The target is a transposase DDE domain-containing protein from the PVC group, shown here as a sequence that may be one domain of the whole.

Target sequence: MLPTRPRCFLDVYYTSTIKEKDSSMGNPILKRNALVKKLGQCSEFVRGSISSVCATCNRAHCICKRKPSRRAYRLTYKDSQQKTRIVYVPRSRLPRIRKMIANYARLRKLIEQLVETNIEVFKEEARR

Starting binder, a 66-residue minibinder: GSGSFDRLYRLMDRLLNRAKHSDDEEEVMEFLRRQLRKLKREGASEEMIIDFLIFMEAVKEMYEDD

Computed backbone of the complex, before any changes:
Amino acid sequence: MLPTRPRCFLDVYYTSTIKEKDSSMGNPILKRNALVKKLGQCSEFVRGSISSVCATCNRAHCICKRKPSRRAYRLTYKDSQQKTRIVYVPRSRLPRIRKMIANYARLRKLIEQLVETNIEVFKEEARR
Amino acid sequence: GSGSFDRLYRLMDRLLNRAKHSDDEEEVMEFLRRQLRKLKREGASEEMIIDFLIFMEAVKEMYEDD
Repeated sequence: MLPTRPRCFLDVYYTSTIKEKDSSMGNPILKRNALVKKLGQCSEFVRGSISSVCATCNRAHCICKRKPSRRAYRLTYKDSQQKTRIVYVPRSRLPRIRKMIANYARLRKLIEQLVETNIEVFKEEARR
Repeated sequence: GSGSFDRLYRLMDRLLNRAKHSDDEEEVMEFLRRQLRKLKREGASEEMIIDFLIFMEAVKEMYEDD
């Protein structure tokens, strides 16, 4: 199976850029600008989860003995109105969907860093 | 609204349960195509139709392990 898209640029940028540390006190405005650029470079993320069940007995842990059970895979996510939606997804698309779910988790960490950095900017302004 | 997507999901569950009792992939896929045509006649939105098409792909892939 070929991947349909390379990993999110945010993943690479997050790990390489965050590990670099200026020997002086960081400039929080420059740090914020760098984080905003990282945010703008990833579009492939999904807030959701994957579950699977046996298509025959409908259990996560299949109890069928006769044949290898066929698995049904479901994506559960929230739509723009915060309503839960469930869609069945083909097995062949799972790697892409799982990657997008992982990218959302990494995006949330980046947002948390921006929140903290904005507090640092605010505090620097208060020192004047 | 969200009620129509809830009904669509429940329909897909019922169709999946029906498909599990058949090893005849072509029979199942033809049945799903008839259900798709019914959804279109009933005015299902483009988004609902796409969800159903993805579901049909998922069902087809279930038979590929035989």

Every structure and every outcome described here was computed, not measured in a laboratory.

## Step 1: phenylalanine 5 to aspartate

The predicted interface for phenylalanine 5 to aspartate was likely worse than that of the best design so far, which was still the starting binder and stayed in place. Phe5 sits in the binder's first helix, where its ring lay against the target's Arg85. With Asp5, the model gave no reliable placement at the target, so no new contact can be described. Aspartate's charge is opposite to arginine's, so charge alone would not predict a loss. The likelier cause is the loss of a large nonpolar side chain.

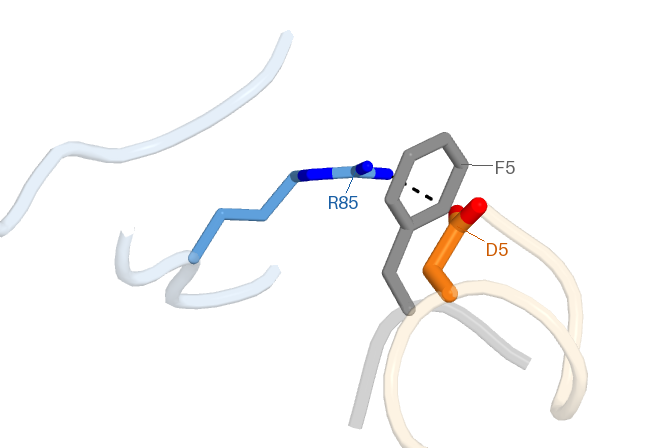
Phenylalanine 5 to aspartate beside the target's Arg85, with the old side chain in gray, the new one in orange and the target in blue. Throughout, dashed lines are the polar contacts of just the one model drawn; the text counts only contacts that most of the models share.

## Step 2: residues 13 and 55

Aspartate 13 to glycine and phenylalanine 55 to aspartate, both within the binding region, were together predicted to disfavor binding strongly. The best design so far was unchanged. Asp13, in helix 1, had hydrogen-bonded to the target's Tyr88 and lain against it; Phe55, in helix 3, had covered the same tyrosine. No trustworthy arrangement was predicted for the double variant. Both substitutions removed a partner of Tyr88, and the loss of Phe55's aromatic surface may have weighed heavily, but the pair was not separated.

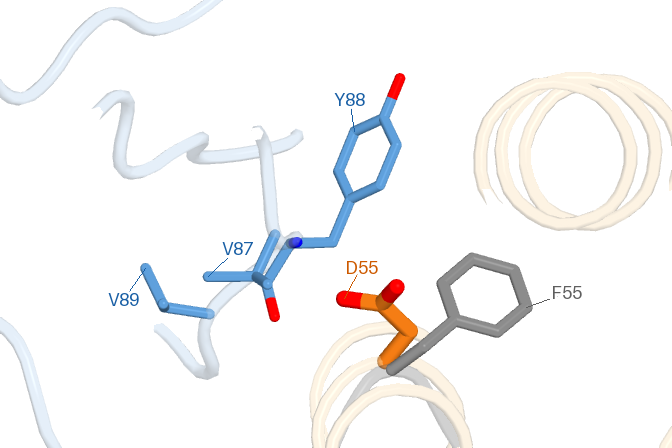
Phenylalanine 55 to aspartate, laid onto the earlier design's pose, near the target's Val87, Tyr88 and Val89.

## Step 3: methionine 12 to arginine

The binder was changed by methionine 12 to arginine, and the predicted consequence for binding was enhancement. Arg12 was therefore carried forward. Met12, in helix 1, had rested on the target's Tyr88. Arg12 kept that contact and added a hydrogen bond to the backbone of the target's Ile86. Nearby, the binder's Tyr9 gave up its contacts with the target's Arg74 and Tyr88 but gained a hydrogen bond to the backbone of Ile86, and the backbone of the binder's Ser22 hydrogen-bonded to the target's Arg70. Arginine probably helped by adding polar groups that methionine lacks while remaining long enough to cover Tyr88.

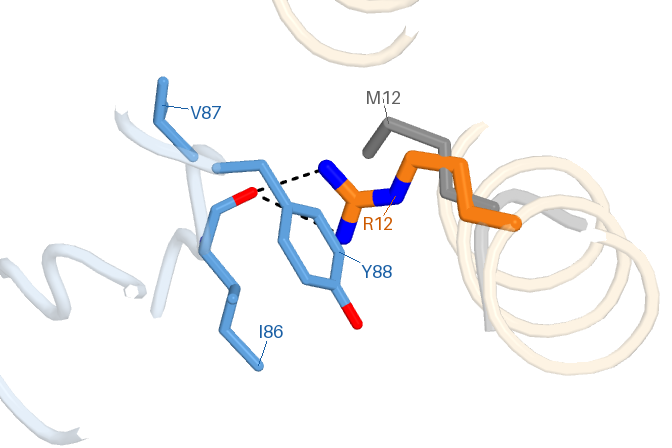
Methionine 12 to arginine near the target's Ile86, Val87 and Tyr88.

## Step 4: phenylalanine 5 to methionine

A single change was made to the binder, phenylalanine 5 to methionine, and the predicted outcome for binding was essentially no change. The substitution was not adopted. Phe5 still lay against the target's Arg85, whereas Met5 made only slight contact with it. Methionine is smaller and not aromatic, yet it is nonpolar like phenylalanine, which may be why it was tolerated here when aspartate was not.

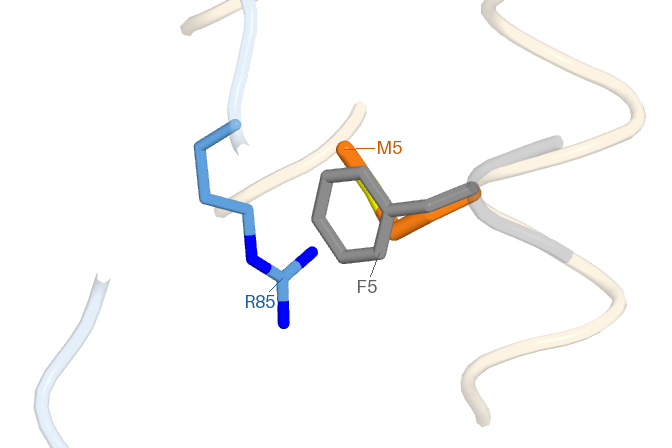
Phenylalanine 5 to methionine beside the target's Arg85.

## Step 5: residues 5, 13 and 61

The variant with phenylalanine 5 to aspartate, aspartate 13 to tyrosine and glutamate 61 to serine was predicted to leave the binder far less able to bind the target. The best design so far stood. Phe5 had covered the target's Arg85, and Asp13 had hydrogen-bonded to its Tyr88. Glu61, in helix 3, had done the most: it lay against the target's Pro90, and its side chain hydrogen-bonded to Ser92 and to the backbones of Arg91 and Ser92, while its own backbone hydrogen-bonded to Arg91. The variant had no dependable predicted placement. Serine is shorter and uncharged, so it probably could not replace glutamate, but Phe5 to aspartate had already looked harmful alone, and the shares cannot be divided.

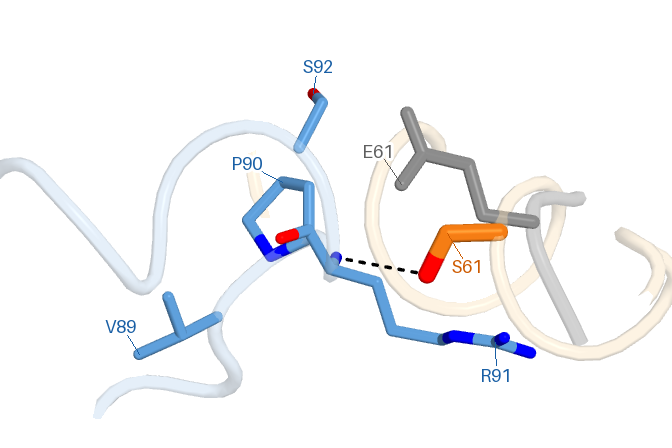
Glutamate 61 to serine near the target's Val89, Pro90, Arg91 and Ser92.

## Step 6: tyrosine 63 to glutamine

The predicted interface for tyrosine 63 to glutamine was likely worse than that of the best design so far, so Tyr63 was kept. This residue lies in helix 3, where its ring rested on the target's Arg70. Gln63 made only slight contact with that arginine, and the hydrogen bond from the binder's Ser22 backbone to Arg70 also disappeared. The probable reason is that glutamine lacks the broad aromatic surface that tyrosine offered to Arg70.

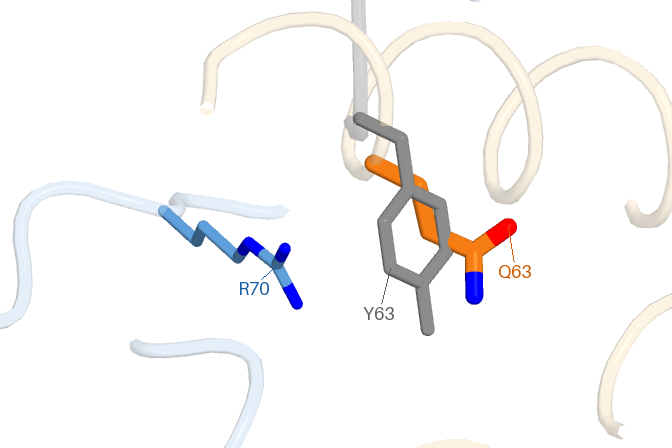
Tyrosine 63 to glutamine beside the target's Arg70.

## Step 7: residues 13, 17 and 61

Aspartate 13 to glutamate, asparagine 17 to arginine and glutamate 61 to glutamine, all within the binding region, were together predicted to disfavor binding. None was carried forward. Glu13 kept the hydrogen bond to the target's Tyr88 and added one to Asn58 and a salt bridge with Arg74. Arg17, replacing a helix 1 asparagine with no steady contact, made only slight contact with the target's Thr56. Gln61 kept its side-chain hydrogen bonds to Ser92 and to the backbones of Arg91 and Ser92, but the hydrogen bond from its own backbone to Arg91 was gone. On balance the contacts grew rather than shrank, so they do not explain the decline.

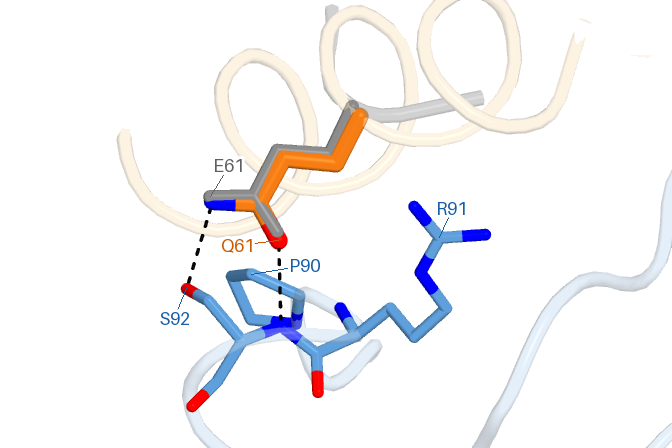
Glutamate 61 to glutamine near the target's Pro90, Arg91 and Ser92.

## Step 8: residues 61 and 62

The binder was changed by glutamate 61 to lysine and methionine 62 to isoleucine, and the predicted consequence for binding was severe impairment. The best design so far remained. Glu61 had its network of hydrogen bonds with the target's Arg91 and Ser92, and its neighbor Met62 lay against Arg70. Neither new side chain could be placed reliably. Lysine puts a positive charge where the target already has Arg91 and Arg93, so repulsion is a plausible cause, although the effect of isoleucine was not isolated.

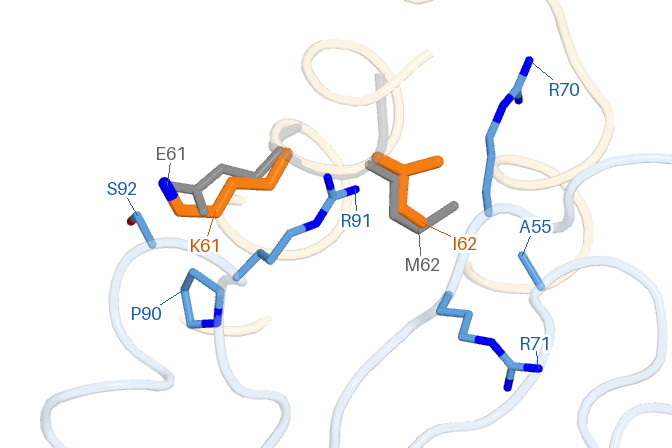
Glutamate 61 to lysine and methionine 62 to isoleucine, laid onto the earlier design's pose, near the target's Ala55, Arg70, Arg71, Pro90, Arg91 and Ser92.

## Step 9: residues 16 and 20

Two changes were made to the binder, leucine 16 to lysine and lysine 20 to methionine, and the predicted outcome for binding was a decline. Both were left out. In helix 1, Leu16 had lain against the target's Ala72 and Tyr88. Lys16 kept Tyr88, lost Ala72, and hydrogen-bonded to Asn58 and to the backbone of Ala55. Lys20 had covered Ala55 and Thr56 and hydrogen-bonded to the backbone of Thr56; Met20 instead covered Ala55 and Arg70. The hydrogen bonds of the binder's Tyr9 and Ser22 to the target were also lost. Replacing nonpolar leucine with a charged side chain may have been the costly part, but this step alone cannot show it.

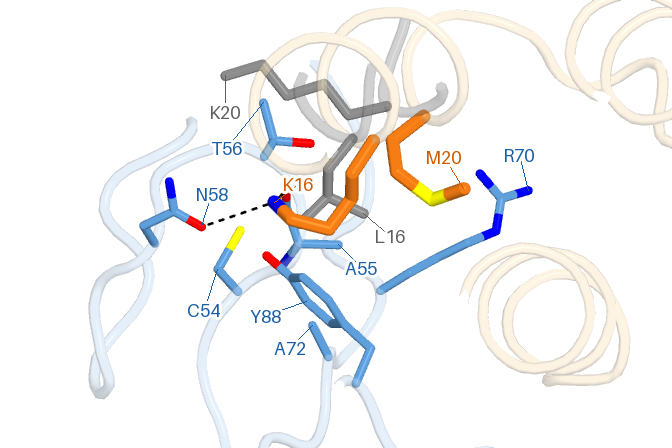
Leucine 16 to lysine and lysine 20 to methionine near the target's Cys54, Ala55, Thr56, Asn58, Arg70, Ala72 and Tyr88.

## Step 10: residues 5, 20 and 35

The variant with phenylalanine 5 to methionine, lysine 20 to methionine and glutamine 35 to asparagine was predicted to leave the binder far better able to bind the target. All three were carried forward. Met5 again made only slight contact with the target's Arg85, and residue 35, in helix 2, had no steady contact before or after. Met20 gave up lysine's hydrogen bond to the Thr56 backbone but spread over Val53, Cys54, Ala55, Arg70 and Arg71, with its own backbone hydrogen-bonding to Arg70. The binder's Met62 also reached Arg71 and Ala72. Since Met5 alone had been neutral, the nonpolar surface of Met20 is the likeliest source of the gain, though it was not tested by itself.

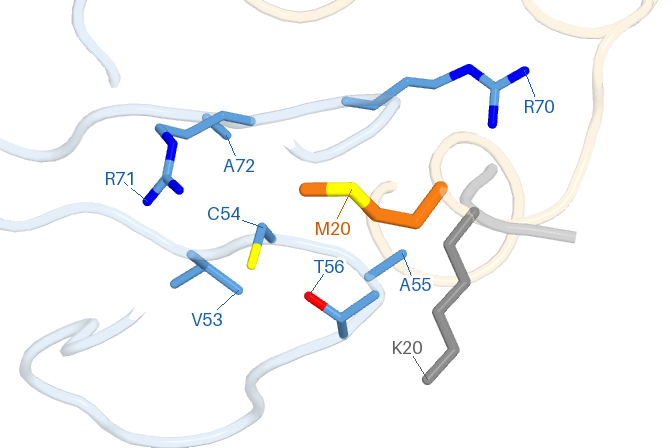
Lysine 20 to methionine near the target's Val53, Cys54, Ala55, Thr56, Arg70, Arg71 and Ala72.

## Step 11: residues 58 and 63

The predicted interface for alanine 58 to arginine with tyrosine 63 to isoleucine was likely far worse than that of the best design so far, which was retained. Both residues are in helix 3: Ala58 lay against the target's Pro90 and Tyr63 against its Arg70. The variant had no reliable predicted arrangement. Arginine is much larger than alanine and may not have fitted beside Pro90, while isoleucine lacks tyrosine's aromatic ring. Which mattered more is unknown.

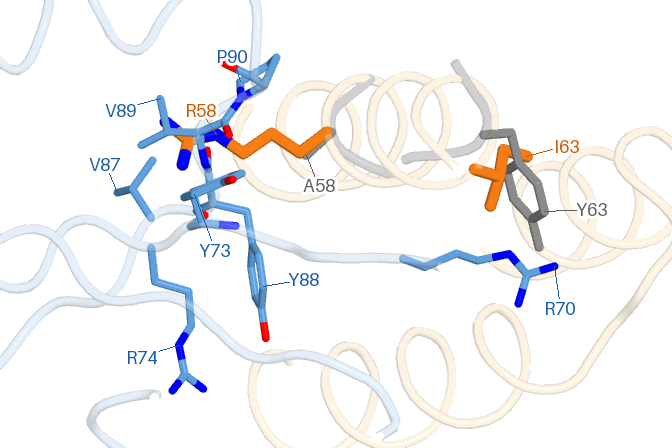
Alanine 58 to arginine and tyrosine 63 to isoleucine, laid onto the earlier design's pose, near the target's Arg70, Tyr73, Arg74, Val87, Tyr88, Val89 and Pro90.

## Step 12: residues 20 and 61

Methionine 20 to isoleucine and glutamate 61 to tyrosine, both within the binding region, were together predicted to disfavor binding strongly. Neither was kept. Met20 had its broad contact with the target from Val53 to Ala55 and at Arg70 and Arg71; Glu61 had its hydrogen bonds to Arg91 and Ser92. Neither replacement was placed dependably. Tyrosine lacks glutamate's negative charge, a plausible cost beside arginines, but the part played by isoleucine remains open.

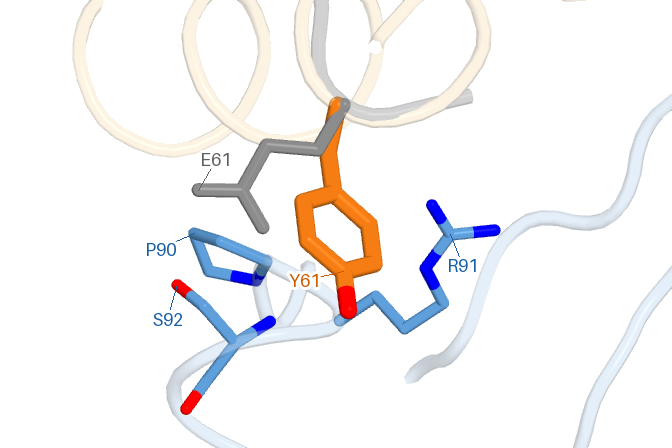
Glutamate 61 to tyrosine, laid onto the earlier design's pose, near the target's Pro90, Arg91 and Ser92.

## Step 13: glutamate 61 to arginine

The binder was changed by glutamate 61 to arginine alone, and the predicted consequence for binding was severe impairment. Glu61 stayed. Its contacts with the target's Pro90, Arg91 and Ser92 had no reliable counterpart in the variant. Here nothing else was altered, so the loss belongs to this position. Reversing the charge beside the target's Arg91 and Arg93 probably caused repulsion.

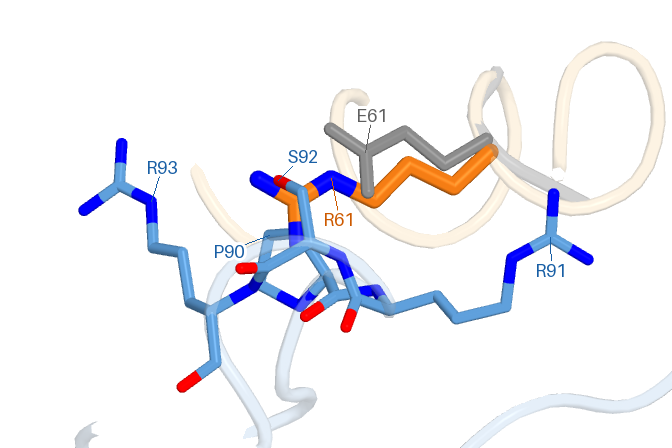
Glutamate 61 to arginine, laid onto the earlier design's pose, near the target's Pro90, Arg91, Ser92 and Arg93.

## Step 14: residues 9, 20 and 55

Three changes were made to the binder, tyrosine 9 to leucine, methionine 20 to glutamine and phenylalanine 55 to valine, and the predicted outcome for binding was a steep decline. The best design so far was unchanged. Tyr9 had lain against the target's Ile86 and hydrogen-bonded to its backbone, Met20 had covered the region around Ala55 and Arg70, and Phe55 had rested on Tyr88. None of the new side chains had a trustworthy placement. Leucine cannot make tyrosine's side-chain hydrogen bond, glutamine is more polar than methionine, and valine is smaller than phenylalanine; any of these could have contributed.

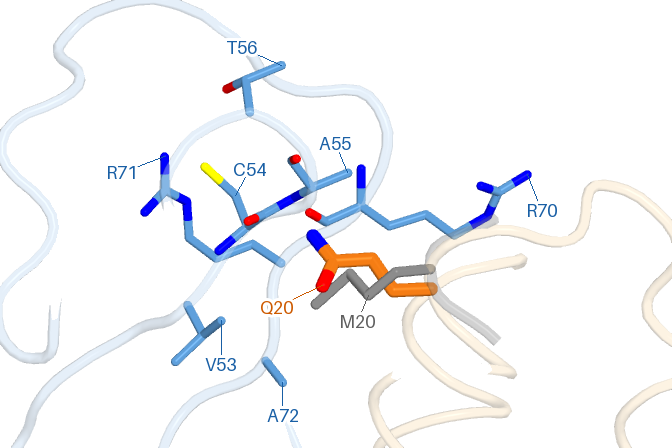
Methionine 20 to glutamine, laid onto the earlier design's pose, near the target's Val53, Cys54, Ala55, Thr56, Arg70, Arg71 and Ala72.

## Step 15: residues 13 and 54

The variant with aspartate 13 to proline and isoleucine 54 to leucine was predicted to leave the binder better able to bind the target. Both substitutions were carried forward. By this stage Asp13 made only slight contact with the target's Tyr88; Pro13 lay against Asn58 instead. In helix 3, Leu54 kept isoleucine's contact with Pro90 and added Arg93. Elsewhere, Met5 now lay against Arg85, Leu16 moved from Ala72 and Tyr88 to Ala55, and Asn17 hydrogen-bonded to the backbone of Thr56, while Tyr9 lost its hydrogen bond to Ile86. The added nonpolar contacts may account for the gain, but the two substitutions were not separated.

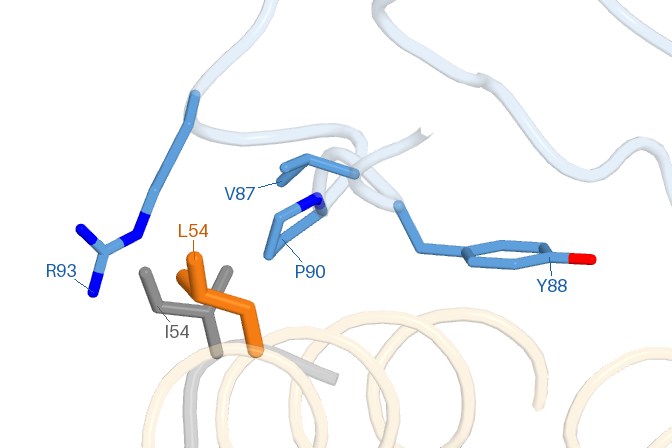
Isoleucine 54 to leucine near the target's Val87, Tyr88, Pro90 and Arg93.

## Step 16: residues 13 and 61

The predicted interface for proline 13 to histidine with glutamate 61 to histidine was likely worse than that of the best design so far, so Pro13 and Glu61 remained. His13 made only slight contact with the target's Asn58. His61 still touched Pro90 and Ser92 and hydrogen-bonded to Ser92 and its backbone, but both hydrogen bonds with Arg91 were lost. The binder's Asp23 gained a salt bridge with Arg70, while Met5 lost Arg85 and Asn17 lost Thr56. Losing glutamate's negative charge near Arg91 is a plausible reason, with the share due to His13 unknown.

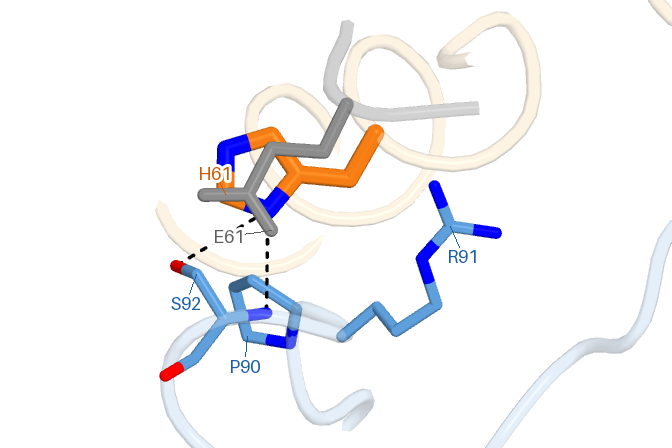
Glutamate 61 to histidine near the target's Pro90, Arg91 and Ser92.

## Step 17: residues 5 and 12

Methionine 5 to phenylalanine and arginine 12 to leucine, both within the binding region, were together predicted to have a nearly neutral influence on binding. They were not adopted. Phe5 lay against the target's Arg85 just as Met5 had. Leu12 kept arginine's contact with Tyr88 but lost the hydrogen bond to the Ile86 backbone, while the binder's Tyr9 gained one to that same backbone and also touched Arg85. That gain may have offset the loss.

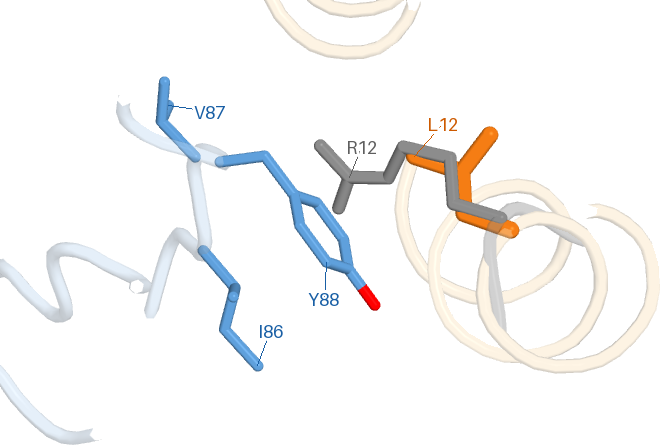
Arginine 12 to leucine near the target's Ile86, Val87 and Tyr88.

## The overall best design

The best design overall was the one reached at step 15, carrying Met5, Arg12, Pro13, Met20, Asn35 and Leu54. It was predicted to bind far better than the starting binder, and its interface was modelled with confidence.

Final binder: GSGSMDRLYRLRPRLLNRAMHSDDEEEVMEFLRRNLRKLKREGASEEMIIDFLLFMEAVKEMYEDD

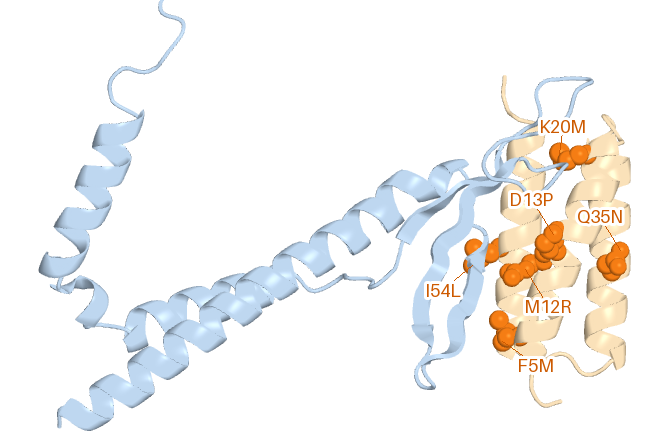
The whole final complex, with the target in pale blue, the binder in pale orange and the side chains that differ from the start as orange spheres.

## What this target wants from a binder

The predictions favor a binder that sets two helices against the target, with nonpolar and aromatic side chains at the center and negative charge facing the arginines. Position 61 gives the clearest lesson. Glutamate there engages the target's Arg91 and Ser92, and every variant lacking it was predicted to be worse. Arginine was harmful by itself, so positive charge should be avoided here; the other replacements came with companions.

Position 63 favors an aromatic side chain over the target's Arg70, since glutamine alone weakened the prediction. Position 5 needs a nonpolar side chain near Arg85: methionine and phenylalanine appeared interchangeable, and aspartate did not suit. At position 20, methionine is favored across Ala55 and Arg70, with less certainty, because it was always tested alongside other changes.

Position 12 should cover Tyr88. Arginine improved on methionine there, yet leucine later seemed no worse in combination. Phenylalanine 55, also on Tyr88, and tyrosine 9, on Ile86, are best kept, though their replacements were only tried in groups. The same caution applies to small alanine 58 and leucine 54 against Pro90, to leucine 16, and to proline 13. More contacts did not always mean a better prediction, so a new hydrogen bond or salt bridge is not by itself a reason to accept a change.